Engineer: The target is an ArnR1-like winged helix-turn-helix domain-containing protein from the TACK group, possibly just one domain of it: MSVLMDAHLRILRRLERAGPEGVVASELIPDRVAREFVLKYLASKGLIVRRRKFRGERVFITTKGLVLLRDYGDGVT

The starting binder is a nanobody, numbered sequentially along its chain: EVQLVESGGGVVQPGGSLRLSCAASGSTISDALMAWYRQAPGKQRELVALISFIGIIDSADSVKGRFTISRVNAKDTVYLQMNSLRPEDTALYYCYMLKITDEGGLDYWGQGTLVTVSS

Where do they meet?

Analyst: The nanobody's CDR2 covers target M5, A7, H8, F37, V38 and Y41. Its CDR3 runs from R10 and I11 to the I29–D31 loop, and its framework touches D31 and V33. All structures and binding effects here are computed estimates that experiments would have to confirm.

Engineer: What does D107E do in the binder's CDR3?

Analyst: It is computed to be unfavorable. D107 lies against target P30, near the negatively charged D31. Glutamate adds a hydrogen bond to the D31 backbone but also presses against that acidic residue, which may offset the gain in this setting. The starting design remains the parent sequence.

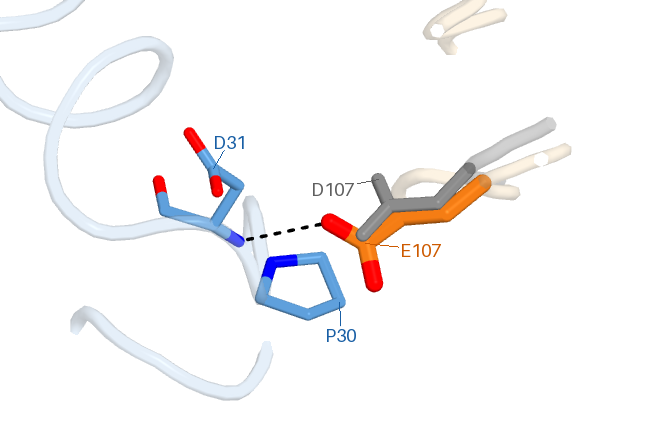
D107E beside target P30 and D31, with the old side chain gray, the new one orange and target residues blue. These views use one predicted model apiece and draw its polar contacts as dashes; only those that persist from model to model count as bonds in the text.

Engineer: And E103D, in the same loop?

Analyst: Predicted affinity is essentially unchanged. E103 only grazes target R14, while aspartate forms a salt bridge with R17. That pairing appears to add little, and the edit is not kept.

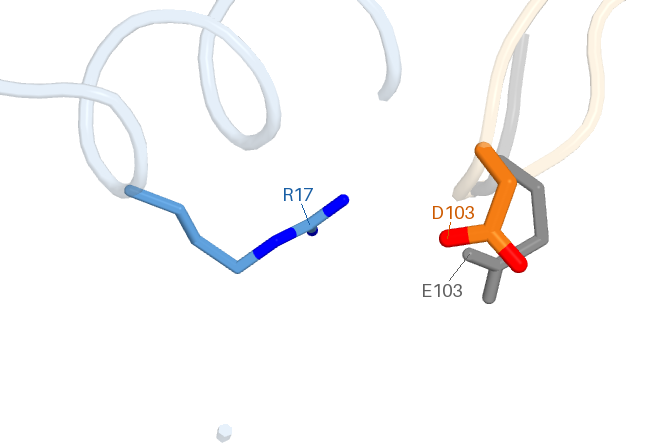
E103D with target R17.

Engineer: What about I100F in CDR3?

Analyst: Computed binding goes down. I100 nestles among target A7, R10, I11 and I29, with a backbone hydrogen bond to R10. Phenylalanine keeps all of these and reaches L28, so lost contacts are not the explanation. The rigid ring may fit less comfortably than branched isoleucine.

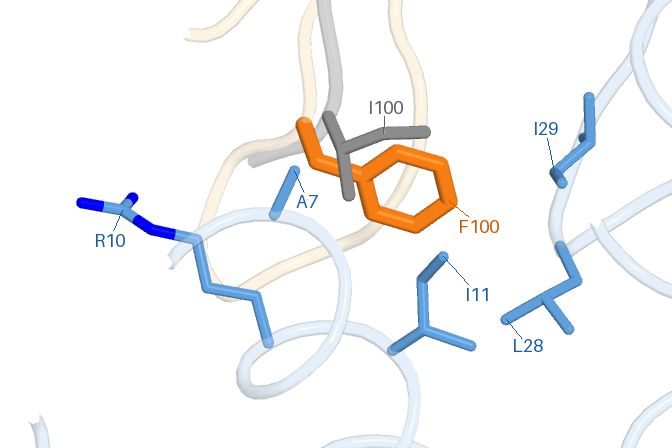
I100F among target A7, R10, I11, L28 and I29.

Engineer: How does S30D in CDR1 fare with F53L in CDR2?

Analyst: The pair is predicted to be severely damaging, and no reliable complex emerges. S30 merely brushes target M5, whereas F53 contacts M5, A7, H8 and V38. Leucine might underfill that space, but the new charge at 30 could also contribute.

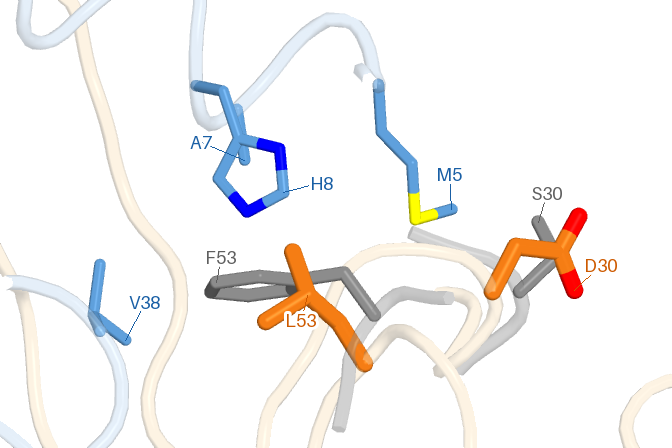
F53L and S30D with target M5, A7, H8 and V38.

Engineer: Suppose D58F in CDR2 joins I100F and E103D.

Analyst: Predicted affinity decreases sharply. F58 lies against target F37 as aspartate does, F100 again reaches L28, and D103 only skims R14 and R17. Binder D102 even gains a salt bridge with R10. The contacts don't account for so large a drop, though I100F is already a suspect.

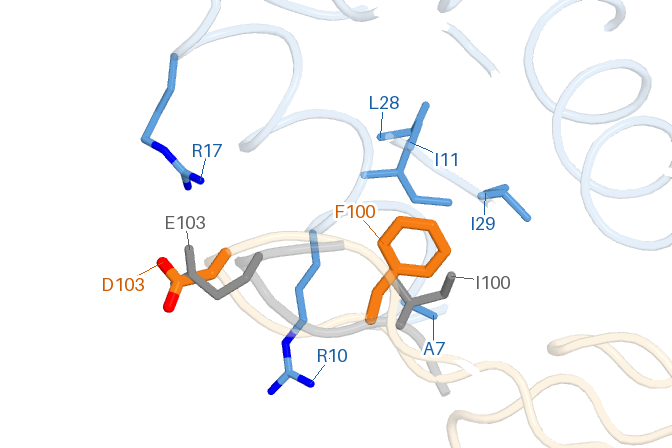
I100F and E103D with target A7, R10, I11, R17, L28 and I29.

Engineer: What happens with I54P in CDR2, plus G105P and D107E in CDR3?

Analyst: This variant is expected to enhance affinity, and it becomes the parent sequence. P54 keeps target V3 but trades M5 and Y41 for H8. P105 gives up glycine's backbone hydrogen bond to L28 and rests against L28 and P30, perhaps also stiffening the loop. E107 hydrogen-bonds to the D31 backbone, and binder D102 pairs with R10. No single edit can be credited from this variant.

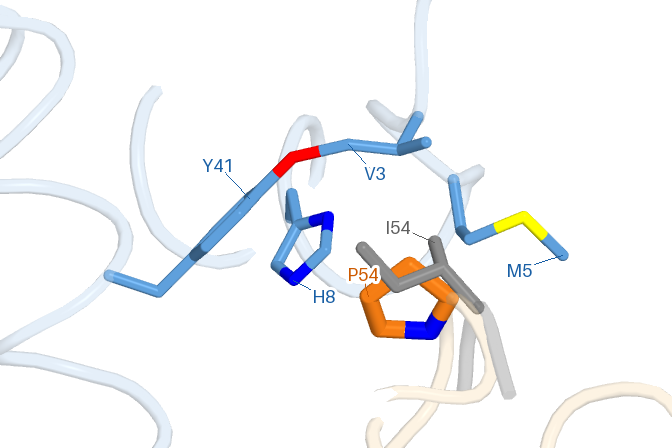
I54P with target V3, M5, H8 and Y41.

Engineer: From that parent, what does E107N do?

Analyst: Computed binding goes down steeply. Asparagine removes the like charge near target D31, but it loses the backbone hydrogen bond and hardly reaches P30. Glutamate's reach seems valuable in this version of the loop, although it brings no benefit in the starting one.

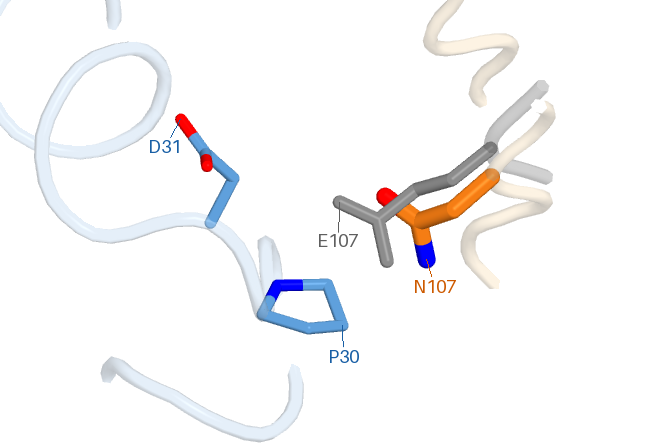
E107N beside target P30 and D31.

Engineer: How does I100F behave in this background?

Analyst: It is computed to be strongly unfavorable. Isoleucine sits among target A7, R10, I11 and I29, but with phenylalanine the binder has no dependable placement. The proline-containing CDR3 may be less able to make room for a ring.

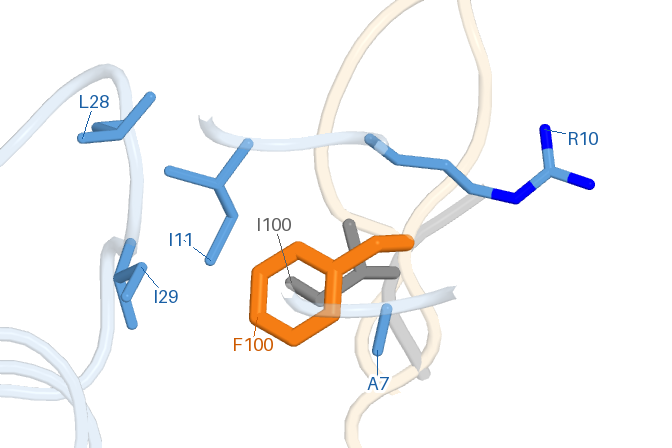
I100F with target A7, R10, I11, L28 and I29.

Engineer: Take P54W and D58T in CDR2, with L98Y in CDR3.

Analyst: Together they are expected to reduce affinity greatly, leaving the binding mode unresolved. In the parent, P54 touches target V3 and H8, D58 touches F37, and L98 touches I29. Two large new rings could crowd the interface, but the three effects can't be separated.

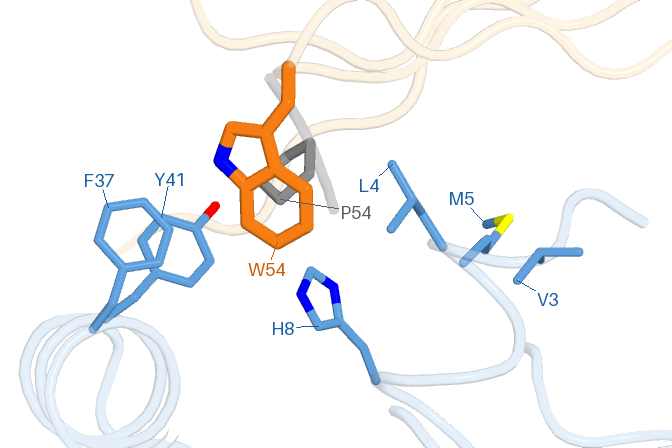
P54W with target V3, L4, M5, H8, F37 and Y41.

Engineer: What about L98S alone?

Analyst: Predicted affinity decreases drastically, with no trustworthy bound arrangement. L98 makes a hydrophobic contact with target I29. A small polar serine would probably leave a gap there, suggesting that this one contact matters considerably.

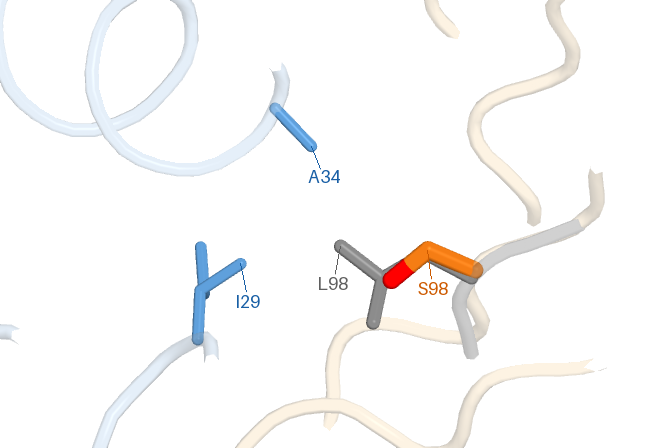
L98S superimposed on the parent's pose, with target I29 and A34.

Engineer: And P54I, restoring the starting residue?

Analyst: The edit is predicted to be advantageous, giving a new parent sequence. Isoleucine exchanges proline's contacts with target V3 and H8 for M5 and Y41, whose nonpolar surfaces plausibly suit a branched side chain. Only G105P and D107E now differ from the start. Since D107E alone is computed to be unfavorable, the benefit likely comes from P105, by itself or in partnership with E107.

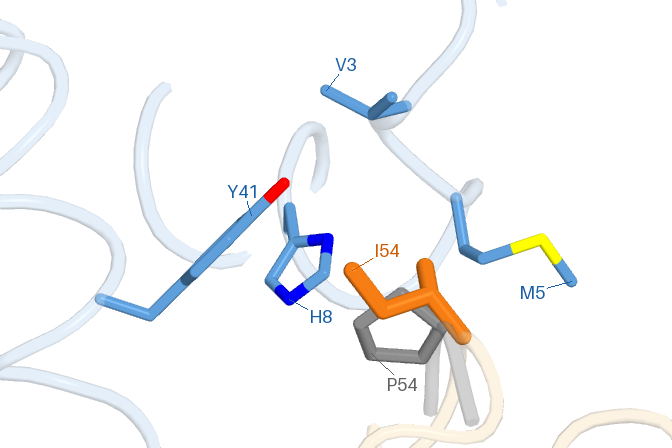
P54I with target V3, M5, H8 and Y41.

Engineer: How do S52A in CDR2 and Y96H in CDR3 work together?

Analyst: They are computed to be highly unfavorable, and the complex becomes uncertain. S52 lies against target F37, and Y96 against D31. Alanine drops a hydroxyl and histidine offers a smaller ring, so either might undermine the fit.

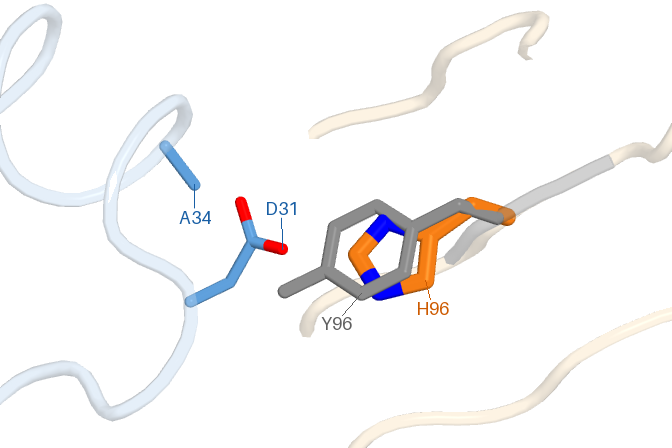
Y96H with target D31 and A34.

Engineer: What follows from I54F with P105Y?

Analyst: Computed binding goes down a long way. F54 keeps target M5 and Y41 and adds H8, while Y105 keeps P30 but swaps L28 for E27. Binder D102 gains a backbone hydrogen bond to R17. However, binder Y37, F53 and I56 lose contact with target V33, H8 and Y41, respectively. The added bulk may be displacing its neighbors, though neither ring can be singled out.

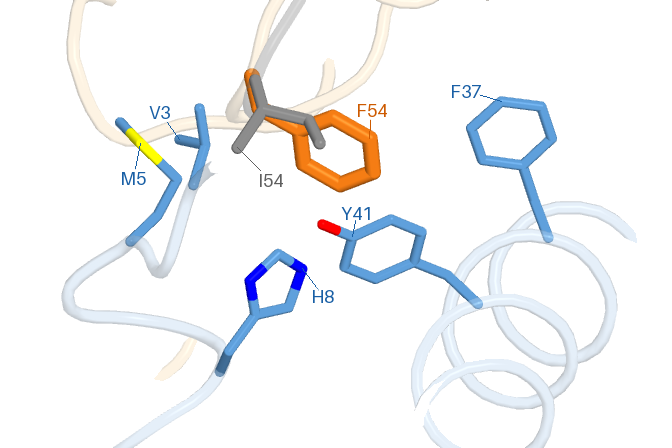
I54F with target V3, M5, H8, F37 and Y41.

Engineer: What does D102Y do in CDR3?

Analyst: It is predicted to be tolerated, with no real gain, so the parent stays. Tyrosine replaces the salt bridge to target R10 with packing against it, and a backbone hydrogen bond to R17 appears. Binder P105 also picks up I29. These contacts may compensate for the lost charge pairing.

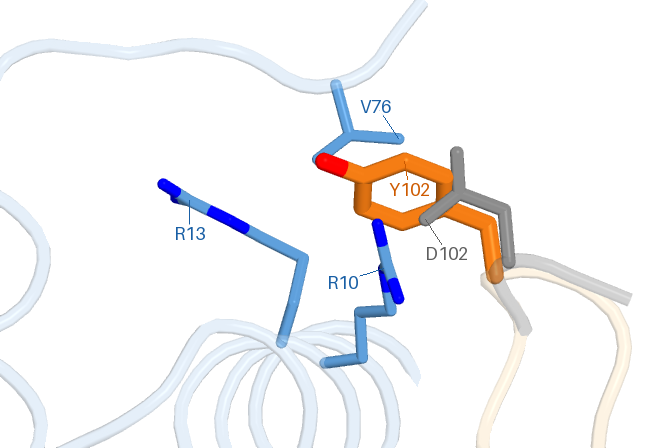
D102Y with target R10, R13 and V76.

Engineer: Consider S52T, F53M and I56W, all in CDR2.

Analyst: This combination is expected to reduce affinity heavily, and it yields no convincing complex. S52 and I56 normally meet target F37, I56 also meets Y41, and F53 occupies the patch around H8. Losing that ring or adding bulk beside it could each disrupt the packing.

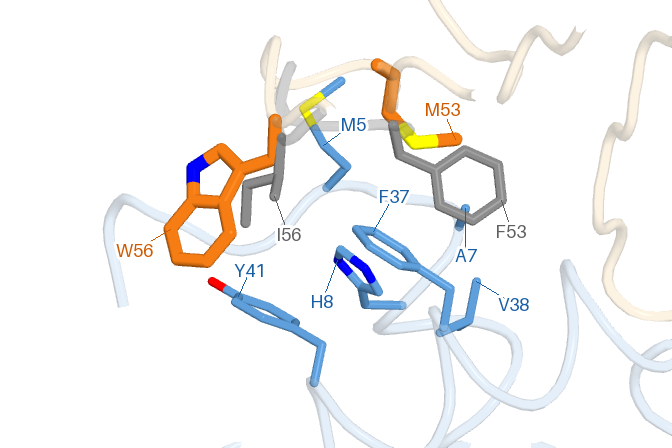
F53M and I56W superimposed on the parent's pose, with target M5, A7, H8, F37, V38 and Y41.

Engineer: With isoleucine back at 54, how does I100F fare?

Analyst: Again predicted affinity decreases sharply, and the binder's position is undetermined. The same result with either residue at 54 supports the idea that the pocket formed by target A7, R10, I11 and I29 prefers isoleucine's shape.

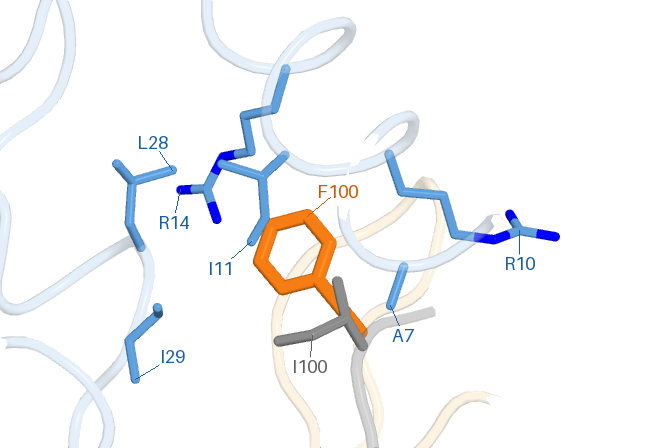
I100F with target A7, R10, I11, R14, L28 and I29.

Engineer: And its neighbor, T101L?

Analyst: Computed binding holds about level, and the edit is not adopted. Both side chains only graze target R10, so extra hydrophobic bulk seems to have little to act on. Binder I100 loses its packing against R10 without evident cost.

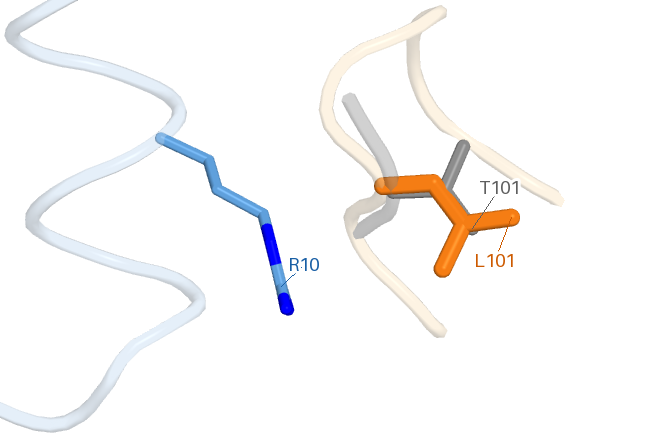
T101L beside target R10.

Engineer: What about L98T with E107K?

Analyst: The variant is predicted to be very damaging, with no credible docking. Lysine might seem a natural partner for target D31, but it cannot accept a backbone hydrogen bond as glutamate does. Threonine also shortens the side chain facing I29, recalling L98S. Either edit could be responsible.

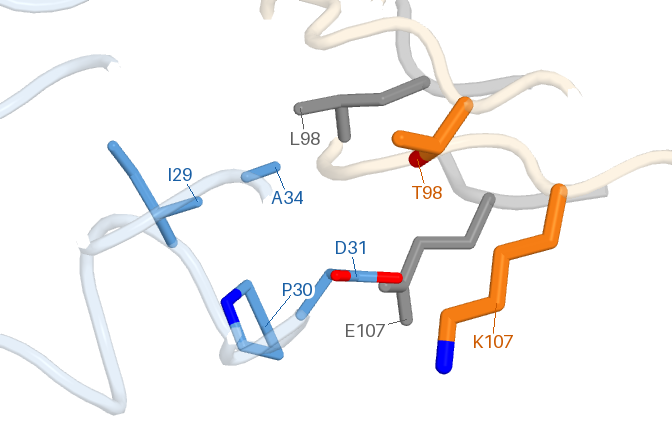
E107K and L98T with target I29, P30, D31 and A34.

Engineer: How does I54V do alongside D58F?

Analyst: Predicted affinity increases, and both edits enter the parent sequence. Valine retains target M5 and Y41 with less bulk. F58 still meets F37, but offers an aromatic ring in place of a charge, plausibly a better match. Neither edit is isolated, and D58F also appears in an earlier variant with much weaker computed binding, so the credit belongs to the pair.

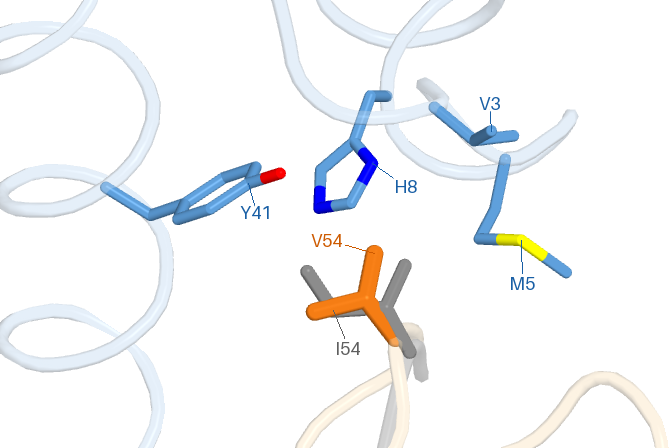
I54V with target V3, M5, H8 and Y41.

Engineer: Which design comes out best overall?

Analyst: That variant, which carries I54V, D58F, G105P and D107E. It has a confidently modelled interface and is predicted to bind far better than the start: EVQLVESGGGVVQPGGSLRLSCAASGSTISDALMAWYRQAPGKQRELVALISFVGIIFSADSVKGRFTISRVNAKDTVYLQMNSLRPEDTALYYCYMLKITDEGPLEYWGQGTLVTVSS

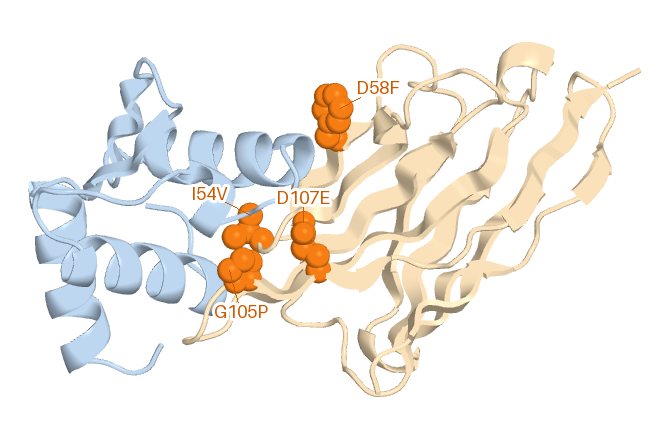
The whole final complex, with the target pale blue, the binder pale orange and side chains that differ from the start as orange spheres.

Engineer: So what does this target want from a binder?

Analyst: The predictions favor closely fitted hydrophobic contacts. The clearest cases are isoleucine at binder 100, between target A7, R10, I11 and I29, and leucine at 98, against I29. In CDR2, they favor a branched aliphatic residue at 54 against M5 and Y41. F53 near H8 and F58 against F37 belong to the best design, though neither is tested alone. Binder Y37 and Y96 also remain in place against target D31.

Along the target's L28–D31 stretch, the predictions favor binder P105 together with E107, which reaches the D31 backbone despite the like charge. Binder positions 101 to 103 look permissive, and salt bridges there make little computed difference.

They argue against phenylalanine at 100, a small polar residue at 98, proline at 54 and asparagine at 107. Combinations that put large rings at 54, 56, 98 or 105 also fare poorly, so extra bulk there deserves caution.